Mutations in an antibody Fv modelled against a pyridoxamine 5'-phosphate oxidase family protein

A loop lysine stood out at the binding site of the target, a pyridoxamine 5'-phosphate oxidase family protein from Nitrososphaerota. In the starting model it met acidic, aliphatic and aromatic side chains of the antibody at once. All structures described here were predicted by computer, and each outcome was calculated from the modelled interface rather than measured.

Target sequence: MLSQLDEKRIPIRLGLLRPNGYPLVISLWYYTDNEKIYCATKKDALIVKYISNNSRCSFELAADNPPYRGIRGYGICQINPESGKEVLDKLMNKYLSEKQTKLKQYLTTHNDREVALEITPYSVSSYDYTKRMSTD

Starting Fv: VH: QVQLVQSGAEVKKPGSSVKVSCKTSGGKSDLYYINWVRQAPGQGPEWMGRVNTYYGVANYAQKFQGRITITADKSTSTAYMELSSLTSEDTAIYYCARTSLSILYIKDDYWGQGTLVTVSS VL: QSVLTQPPSASGTPGQRVTISCSGSSSNIGLLGVNWYQHLPGTAPKLLMSSDNTRPSGVPARFSGSKSGTSASLAISGLRSEDEADYYCASLDIILQEWVFGGGTKLTVL

Structure prediction before any mutation:
Amino acid sequence: MLSQLDEKRIPIRLGLLRPNGYPLVISLWYYTDNEKIYCATKKDALIVKYISNNSRCSFELAADNPPYRGIRGYGICQINPESGKEVLDKLMNKYLSEKQTKLKQYLTTHNDREVALEITPYSVSSYDYTKRMSTD
Amino acid sequence: QVQLVQSGAEVKKPGSSVKVSCKTSGGKSDLYYINWVRQAPGQGPEWMGRVNTYYGVANYAQKFQGRITITADKSTSTAYMELSSLTSEDTAIYYCARTSLSILYIKDDYWGQGTLVTVSS
Amino acid sequence: QSVLTQPPSASGTPGQRVTISCSGSSSNIGLLGVNWYQHLPGTAPKLLMSSDNTRPSGVPARFSGSKSGTSASLAISGLRSEDEADYYCASLDIILQEWVFGGGTKLTVL
Repeated sequence: MLSQLDEKRIPIRLGLLRPNGYPLVISLWYYTDNEKIYCATKKDALIVKYISNNSRCSFELAADNPPYRGIRGYGICQINPESGKEVLDKLMNKYLSEKQTKLKQYLTTHNDREVALEITPYSVSSYDYTKRMSTD
Repeated sequence: QVQLVQSGAEVKKPGSSVKVSCKTSGGKSDLYYINWVRQAPGQGPEWMGRVNTYYGVANYAQKFQGRITITADKSTSTAYMELSSLTSEDTAIYYCARTSLSILYIKDDYWGQGTLVTVSS
Repeated sequence: QSVLTQPPSASGTPGQRVTISCSGSSSNIGLLGVNWYQHLPGTAPKLLMSSDNTRPSGVPARFSGSKSGTSASLAISGLRSEDEADYYCASLDIILQEWVFGGGTKLTVL
């Protein structure tokens, strides 16, 4: 199920918990490997602090247009401070074209504080409204 | 080489508190957890909690919630565990252990030498 | 008692193969795997195996690990007298959000 998602260039929507208990939803580049979801961010980003406080997370990959379909799940997010550059490189190759050289150069030259987010799904479900929303 | 050095053994009276320190030296990352694990005589290890040393954010095992405080001083690379309202059941060796934030990268598991805390009248 | 279940003891003679089991659940071993620790009294615990079957540098190849479903095993081949120790399994439990340990297995080398 998760490996089918890697073909999509859409961001993952990640639900996190603030210390005050209110949820936060963010969008990140992702790839999957060995039934895990990988993202990258800066170690000083506020979401890294939130994740280190409470590793519980939820996620969704969803179509933007009808017919609506996607995958939802929840699990835990862990932080790997040593693989951030490697993960970022894989994400750039997935999401950026060869023509986006300035952005690639910027990310490559500013990756010294990058950390990986490693998401282990505990529960995953899918939905597909294609049949219900079909025009024919 | 990562090394963890803990404060020395302590003898405490019931009802008092103990504060154990754990100083980390070496290593390349400043983003890791210091975990606290204790082992009482004849029992298995017991995870008490952890602190993320970069952000200073702590998490506690439910059993100790309300009487444990774990802190970190980033400038000295030292973590502290304070346990209050001590009873004889708290007599144990207390270990600190450094782990990365990812269990997939746990080759860097490092332990302090242990701190014996004896609670007796 | 312990979230993870281990036999309280195991024994073998020099040269034998011994296995130590660890039983958990889908919220710990089944999801995130298991670590194994060797503990000699008076010393800090030593990591023997991480992520089920990954052997840290300096751990002899006669130590190996495996996982099946929610259970895991540590195997020691070519048993030696210096292997006499306590052995603990550990995992992260996502429901508890705590590291959980087995009660330990005391290995005696006869």

Numbering runs sequentially along each chain. Antibody residues are marked heavy or light, and unmarked residues, such as that lysine, K43, belong to the target. Each candidate was made from, and compared with, the best design so far, called the incumbent.

The first candidate carried light L31I in CDR-L1, where leucine rested against T120 and Y122. The mutation was predicted to be tolerated, and the starting design remained the incumbent. Isoleucine kept both contacts, suggesting that either aliphatic shape suited this surface.

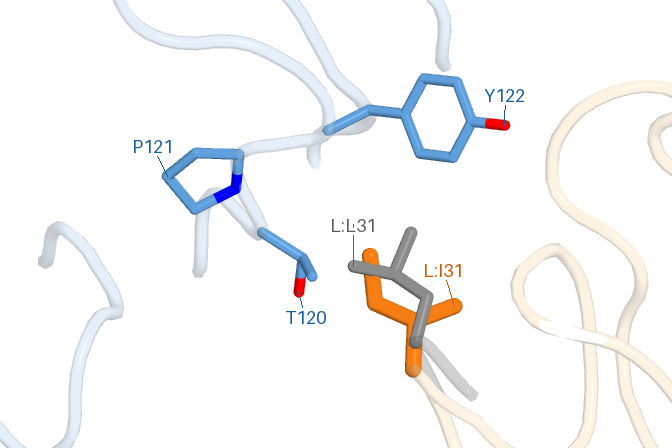
Light L31I beside target T120, P121 and Y122, with the old side chain in gray, the new one in orange and target residues in blue. The close-ups each come from a single predicted structure, whose polar contacts are dashed; the description keeps to bonds found in a majority of the models.

Heavy Y54N replaced a CDR-H2 tyrosine that lay against K43 and hydrogen-bonded to D44 and R113. The predicted loss was large. The complex could not be modelled with confidence, but asparagine probably lacked the surface and reach to engage these loop residues together.

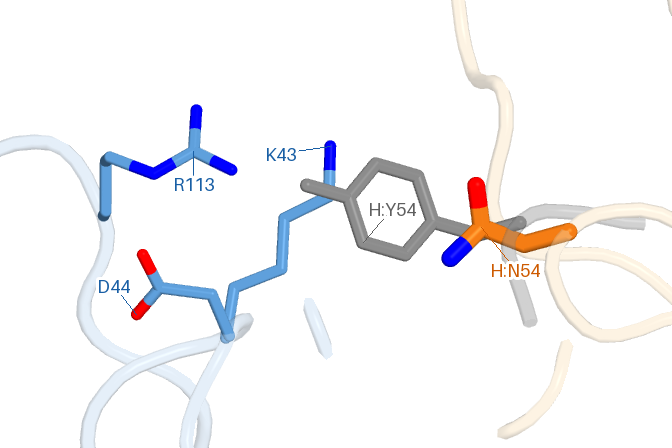
Heavy Y54N with target K43, D44 and R113.

Also in CDR-H2, heavy N52V changed an asparagine that contacted S52 on a target helix. This candidate outperformed the starting design in silico and became the incumbent. Valine only grazed S52, and light L32 lost its contact with T120, so the contacts did not explain the gain.

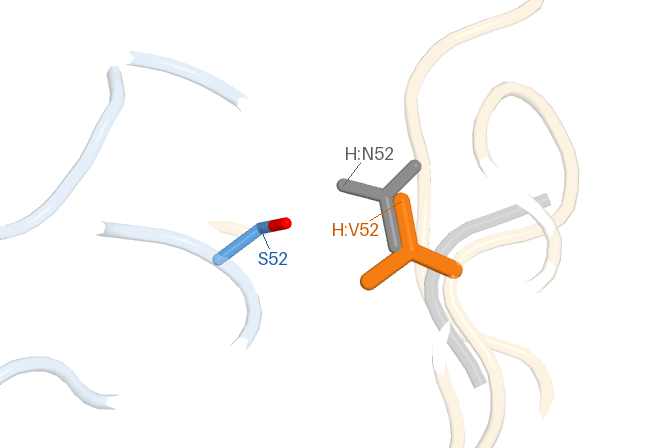
Heavy N52V with target S52.

Light I95N altered a CDR-L3 residue whose backbone hydrogen-bonded to R56. The result was neutral in silico, and the mutation was not kept. The bond persisted, as expected of a main-chain interaction, while heavy V52 settled against S52 and heavy Y105 against E82.

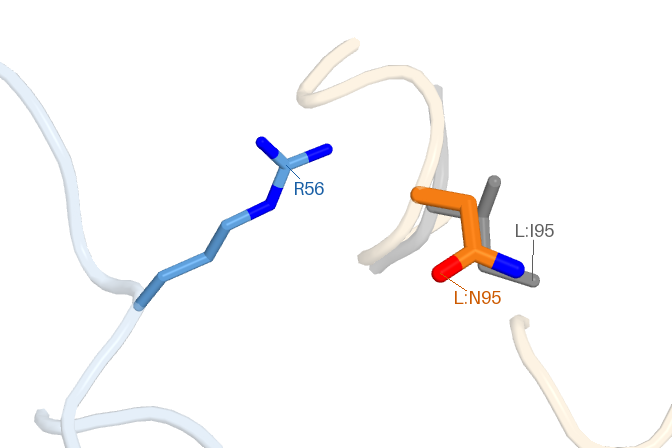
Light I95N with target R56.

In CDR-H3, heavy L101Y replaced a leucine packed against I79. Neither gain nor loss was predicted, and the incumbent stood. Tyrosine instead contacted and hydrogen-bonded to N80, and new bonds joined heavy R50 to the S52 backbone and heavy S102 to Q78. However, heavy S102 gave up its backbone bond with I79 and its contact with N80, which may have cancelled the benefit.

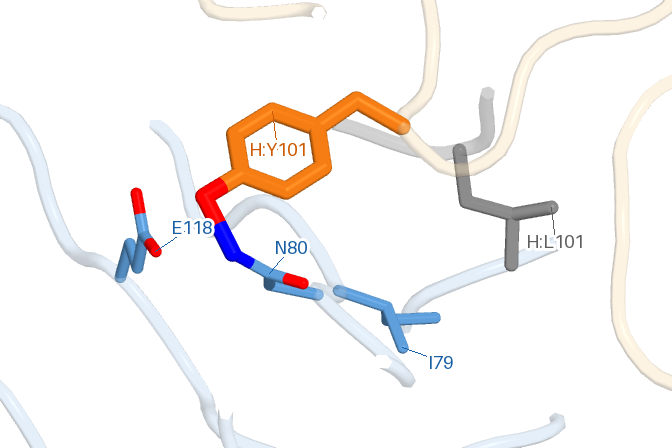
Heavy L101Y with target I79, N80 and E118.

Heavy S102R changed that neighbouring serine, which paired backbone to backbone with I79, touched N80 and hydrogen-bonded to E118. A large predicted gain made this candidate the incumbent, now carrying heavy N52V+S102R. Arginine preserved the backbone pairing, lay along Q78 and N80, and formed a salt bridge with E118. Its length and positive charge probably suited a strand surface bearing an acidic residue. Elsewhere, heavy Y33, Y54 and N59 gained interactions, while light L32, I94 and I95 lost some.

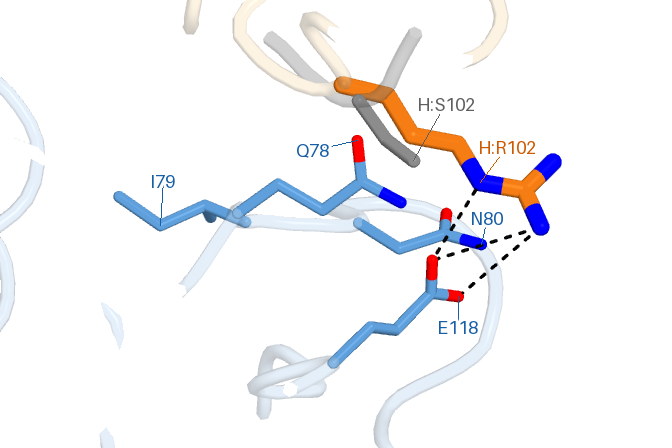
Heavy S102R with target Q78, I79, N80 and E118.

Heavy L31F enlarged a CDR-H1 leucine that sat against K43 and P81. It underperformed the incumbent in silico. Phenylalanine retained both partners and reached V48, but among other shifts heavy L104 lost contact with T120. The bulkier ring may have disturbed the fit elsewhere.

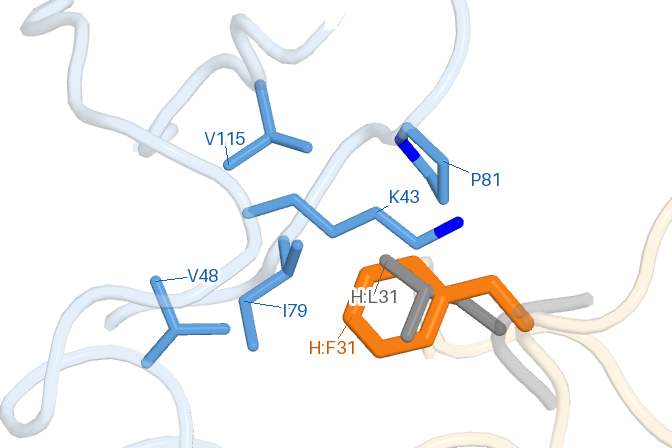
Heavy L31F with target K43, V48, I79, P81 and V115.

Heavy Y55P replaced a CDR-H2 tyrosine that covered the helical residues V48 and K49 and hydrogen-bonded to the K43 backbone. The mutation was predicted to be severely damaging, and no reliable binding arrangement emerged. Loss of the ring against the helix was a likely cause, and proline may also have distorted the loop.

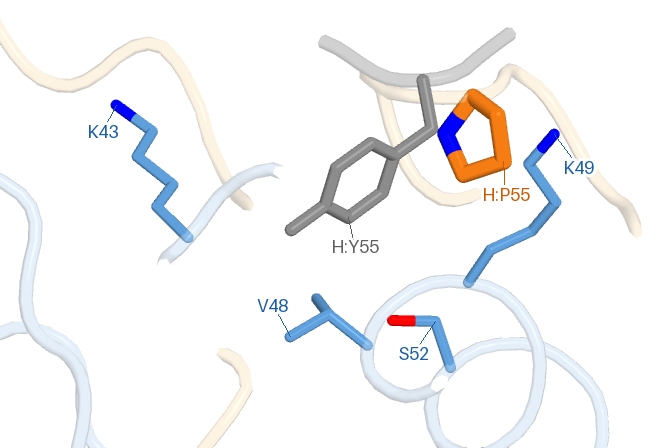
Heavy Y55P with target K43, V48, K49 and S52.

Light L32Q put a polar side chain in place of a CDR-L1 leucine that by now only brushed I76 and Y122. The candidate was level with the incumbent in silico and was not retained. Glutamine found no steady partner, although light Q97 gained a hydrogen bond to S55. The leucine had apparently contributed little.

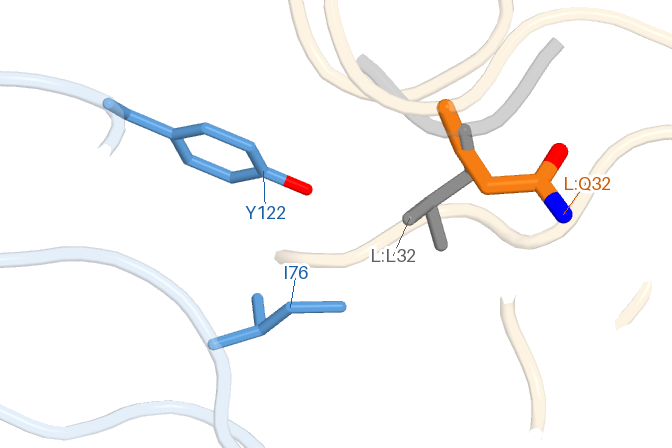
Light L32Q with target I76 and Y122.

Light L31I was then tried in the current incumbent, where the leucine leaned on Y122 alone. It was predicted to be tolerated, without displacing the incumbent. Isoleucine held the same contact, presumably because it offered a similar hydrophobic surface.

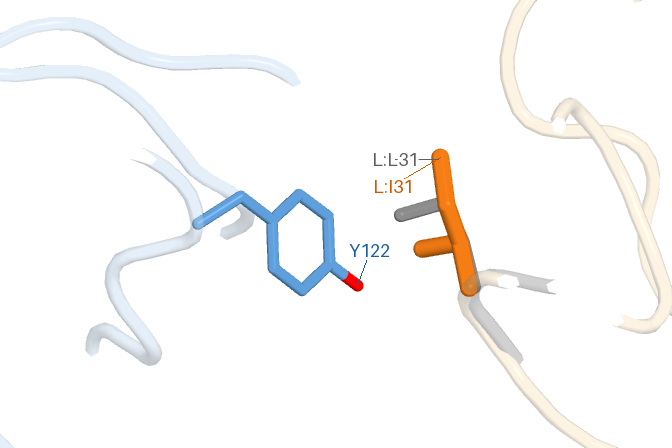
Light L31I with target Y122.

Heavy Y55F removed the hydroxyl from the tyrosine that bonded to the K43 backbone and covered V48 and K49. Essentially no change was predicted, and tyrosine stayed. Phenylalanine lost the hydrogen bond but kept both helix contacts, implying that the ring mattered more than the hydroxyl.

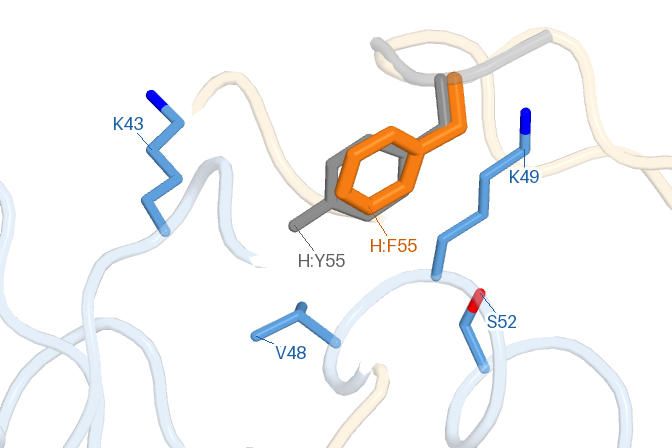
Heavy Y55F with target K43, V48, K49 and S52.

Light L32F introduced a ring where leucine skimmed I76 and Y122. The predicted effect was neutral, leaving the incumbent in place. Phenylalanine made firmer contact with I76, but together with the glutamine result this suggested a position with little influence.

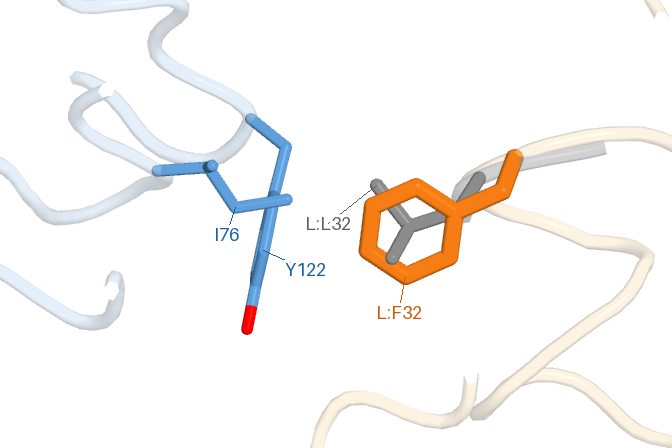
Light L32F with target I76 and Y122.

In CDR-H1, heavy Y33D replaced a tyrosine that hydrogen-bonded to the S52 backbone. The outcome was a predicted loss. Aspartate, probably too short to span the gap, made no lasting target contact. Heavy L104 also lost its hold on I76 and Q78, and new contacts from heavy R50, Y55 and I103 evidently did not compensate.

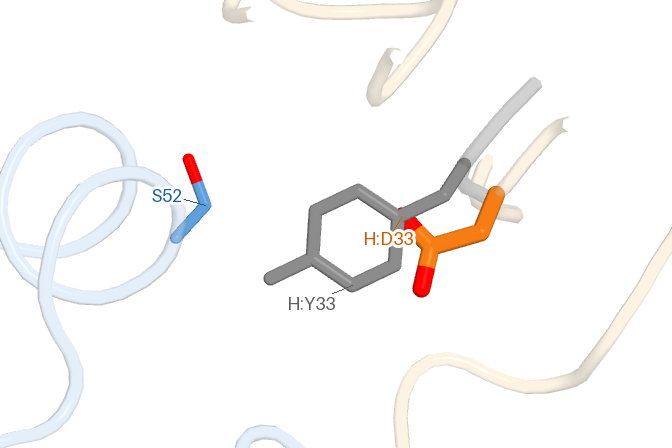
Heavy Y33D with target S52.

Heavy Y55E substituted an acid for the tyrosine that engaged V48, K49 and the K43 backbone. It underperformed by a wide margin in silico and gave no trustworthy pose. Despite the nearby lysines, a negative charge seemed unable to replace aromatic packing on the helix.

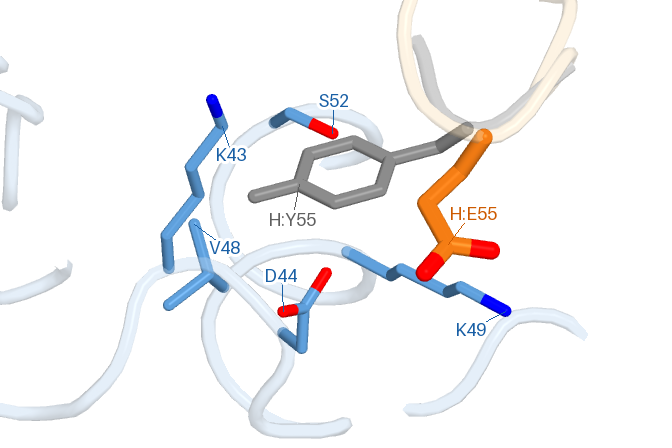
Heavy Y55E laid onto the earlier design's pose, with target K43, D44, V48, K49 and S52.

Heavy Y54D changed the tyrosine that now lay against K43 and D44 and hydrogen-bonded to D44 and R113. A large loss was predicted, and the antibody could not be placed with confidence. As with asparagine, the missing ring and shorter reach were the likely cause, perhaps compounded by repulsion from D44.

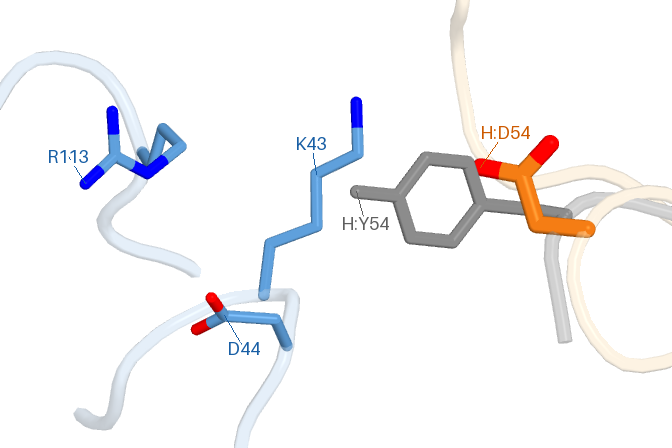
Heavy Y54D with target K43, D44 and R113.

Light L31T placed a smaller, more polar residue where leucine rested on Y122. It was predicted to be strongly damaging. Threonine made only glancing contact with T120, P121 and Y122. Light S26 and I94 picked up interactions with Y122, but heavy Y33 and I103 lost hydrogen bonds and heavy Y54 lost its packing against D44. Because the similarly branched isoleucine was tolerated, reduced hydrophobic bulk was a likelier cause than branching.

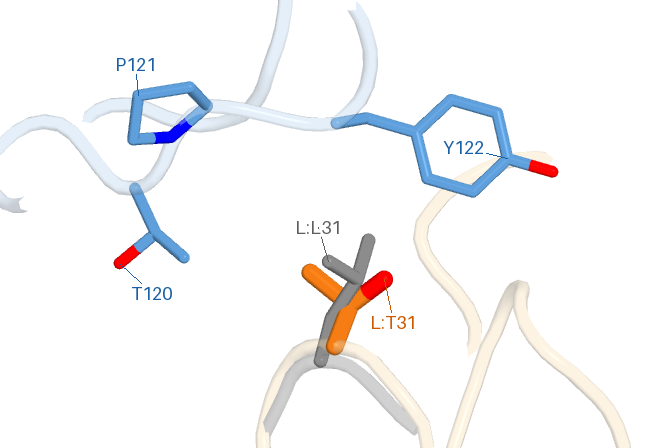
Light L31T with target T120, P121 and Y122, the old binder laid onto the new pose.

Heavy L104R altered a CDR-H3 leucine that nestled among I76, Q78 and T120 and bonded to Q78 through its backbone. The candidate underperformed in silico. Arginine kept the backbone bond but lost the packing and came close to K36, while light L32 regained firmer contact with I76. Lost hydrophobic contact and repulsion between positive charges probably both contributed.

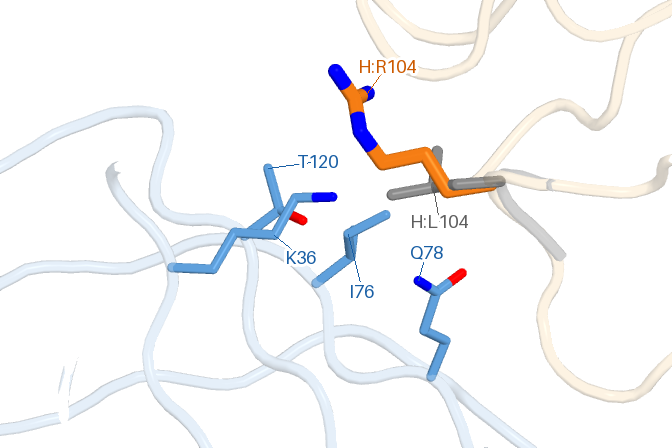
Heavy L104R with target K36, I76, Q78 and T120.

The best design overall was heavy N52V+S102R, which far outperformed the starting Fv in silico and had a confidently predicted interface.

Final Fv: VH: QVQLVQSGAEVKKPGSSVKVSCKTSGGKSDLYYINWVRQAPGQGPEWMGRVVTYYGVANYAQKFQGRITITADKSTSTAYMELSSLTSEDTAIYYCARTSLRILYIKDDYWGQGTLVTVSS VL: QSVLTQPPSASGTPGQRVTISCSGSSSNIGLLGVNWYQHLPGTAPKLLMSSDNTRPSGVPARFSGSKSGTSASLAISGLRSEDEADYYCASLDIILQEWVFGGGTKLTVL

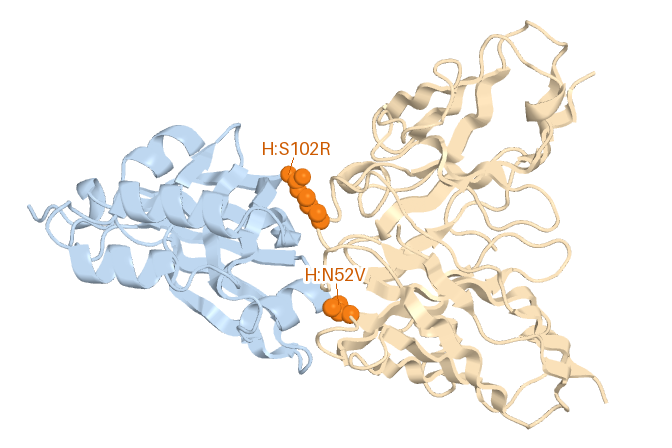
The whole final complex, with the target in pale blue, the antibody in pale orange and the side chains of heavy N52V+S102R as orange spheres.

Taken together, the predictions favoured an interface carried mainly by the heavy chain. On the target's strands, they favoured arginine at heavy 102 to reach E118 while keeping the backbone pairing with I79, and leucine at heavy 104 against I76, Q78 and T120. Around the K43 loop and the adjoining helix, they favoured tyrosine at heavy 33 and 54, an aromatic ring at heavy 55 and, for unclear reasons, valine over asparagine at heavy 52. The salt bridge from heavy D30 to K43 persisted but was never tested. In the light chain, the models preferred leucine or isoleucine at position 31 against Y122, whereas positions 32 and 95 accepted the substitutions tried.

The predictions disfavoured non-aromatic replacements for those tyrosines, a bulky ring at heavy 31, a small polar residue at light 31 and positive charge near K36. Added charge was favoured only where it met an opposite charge without sacrificing existing packing.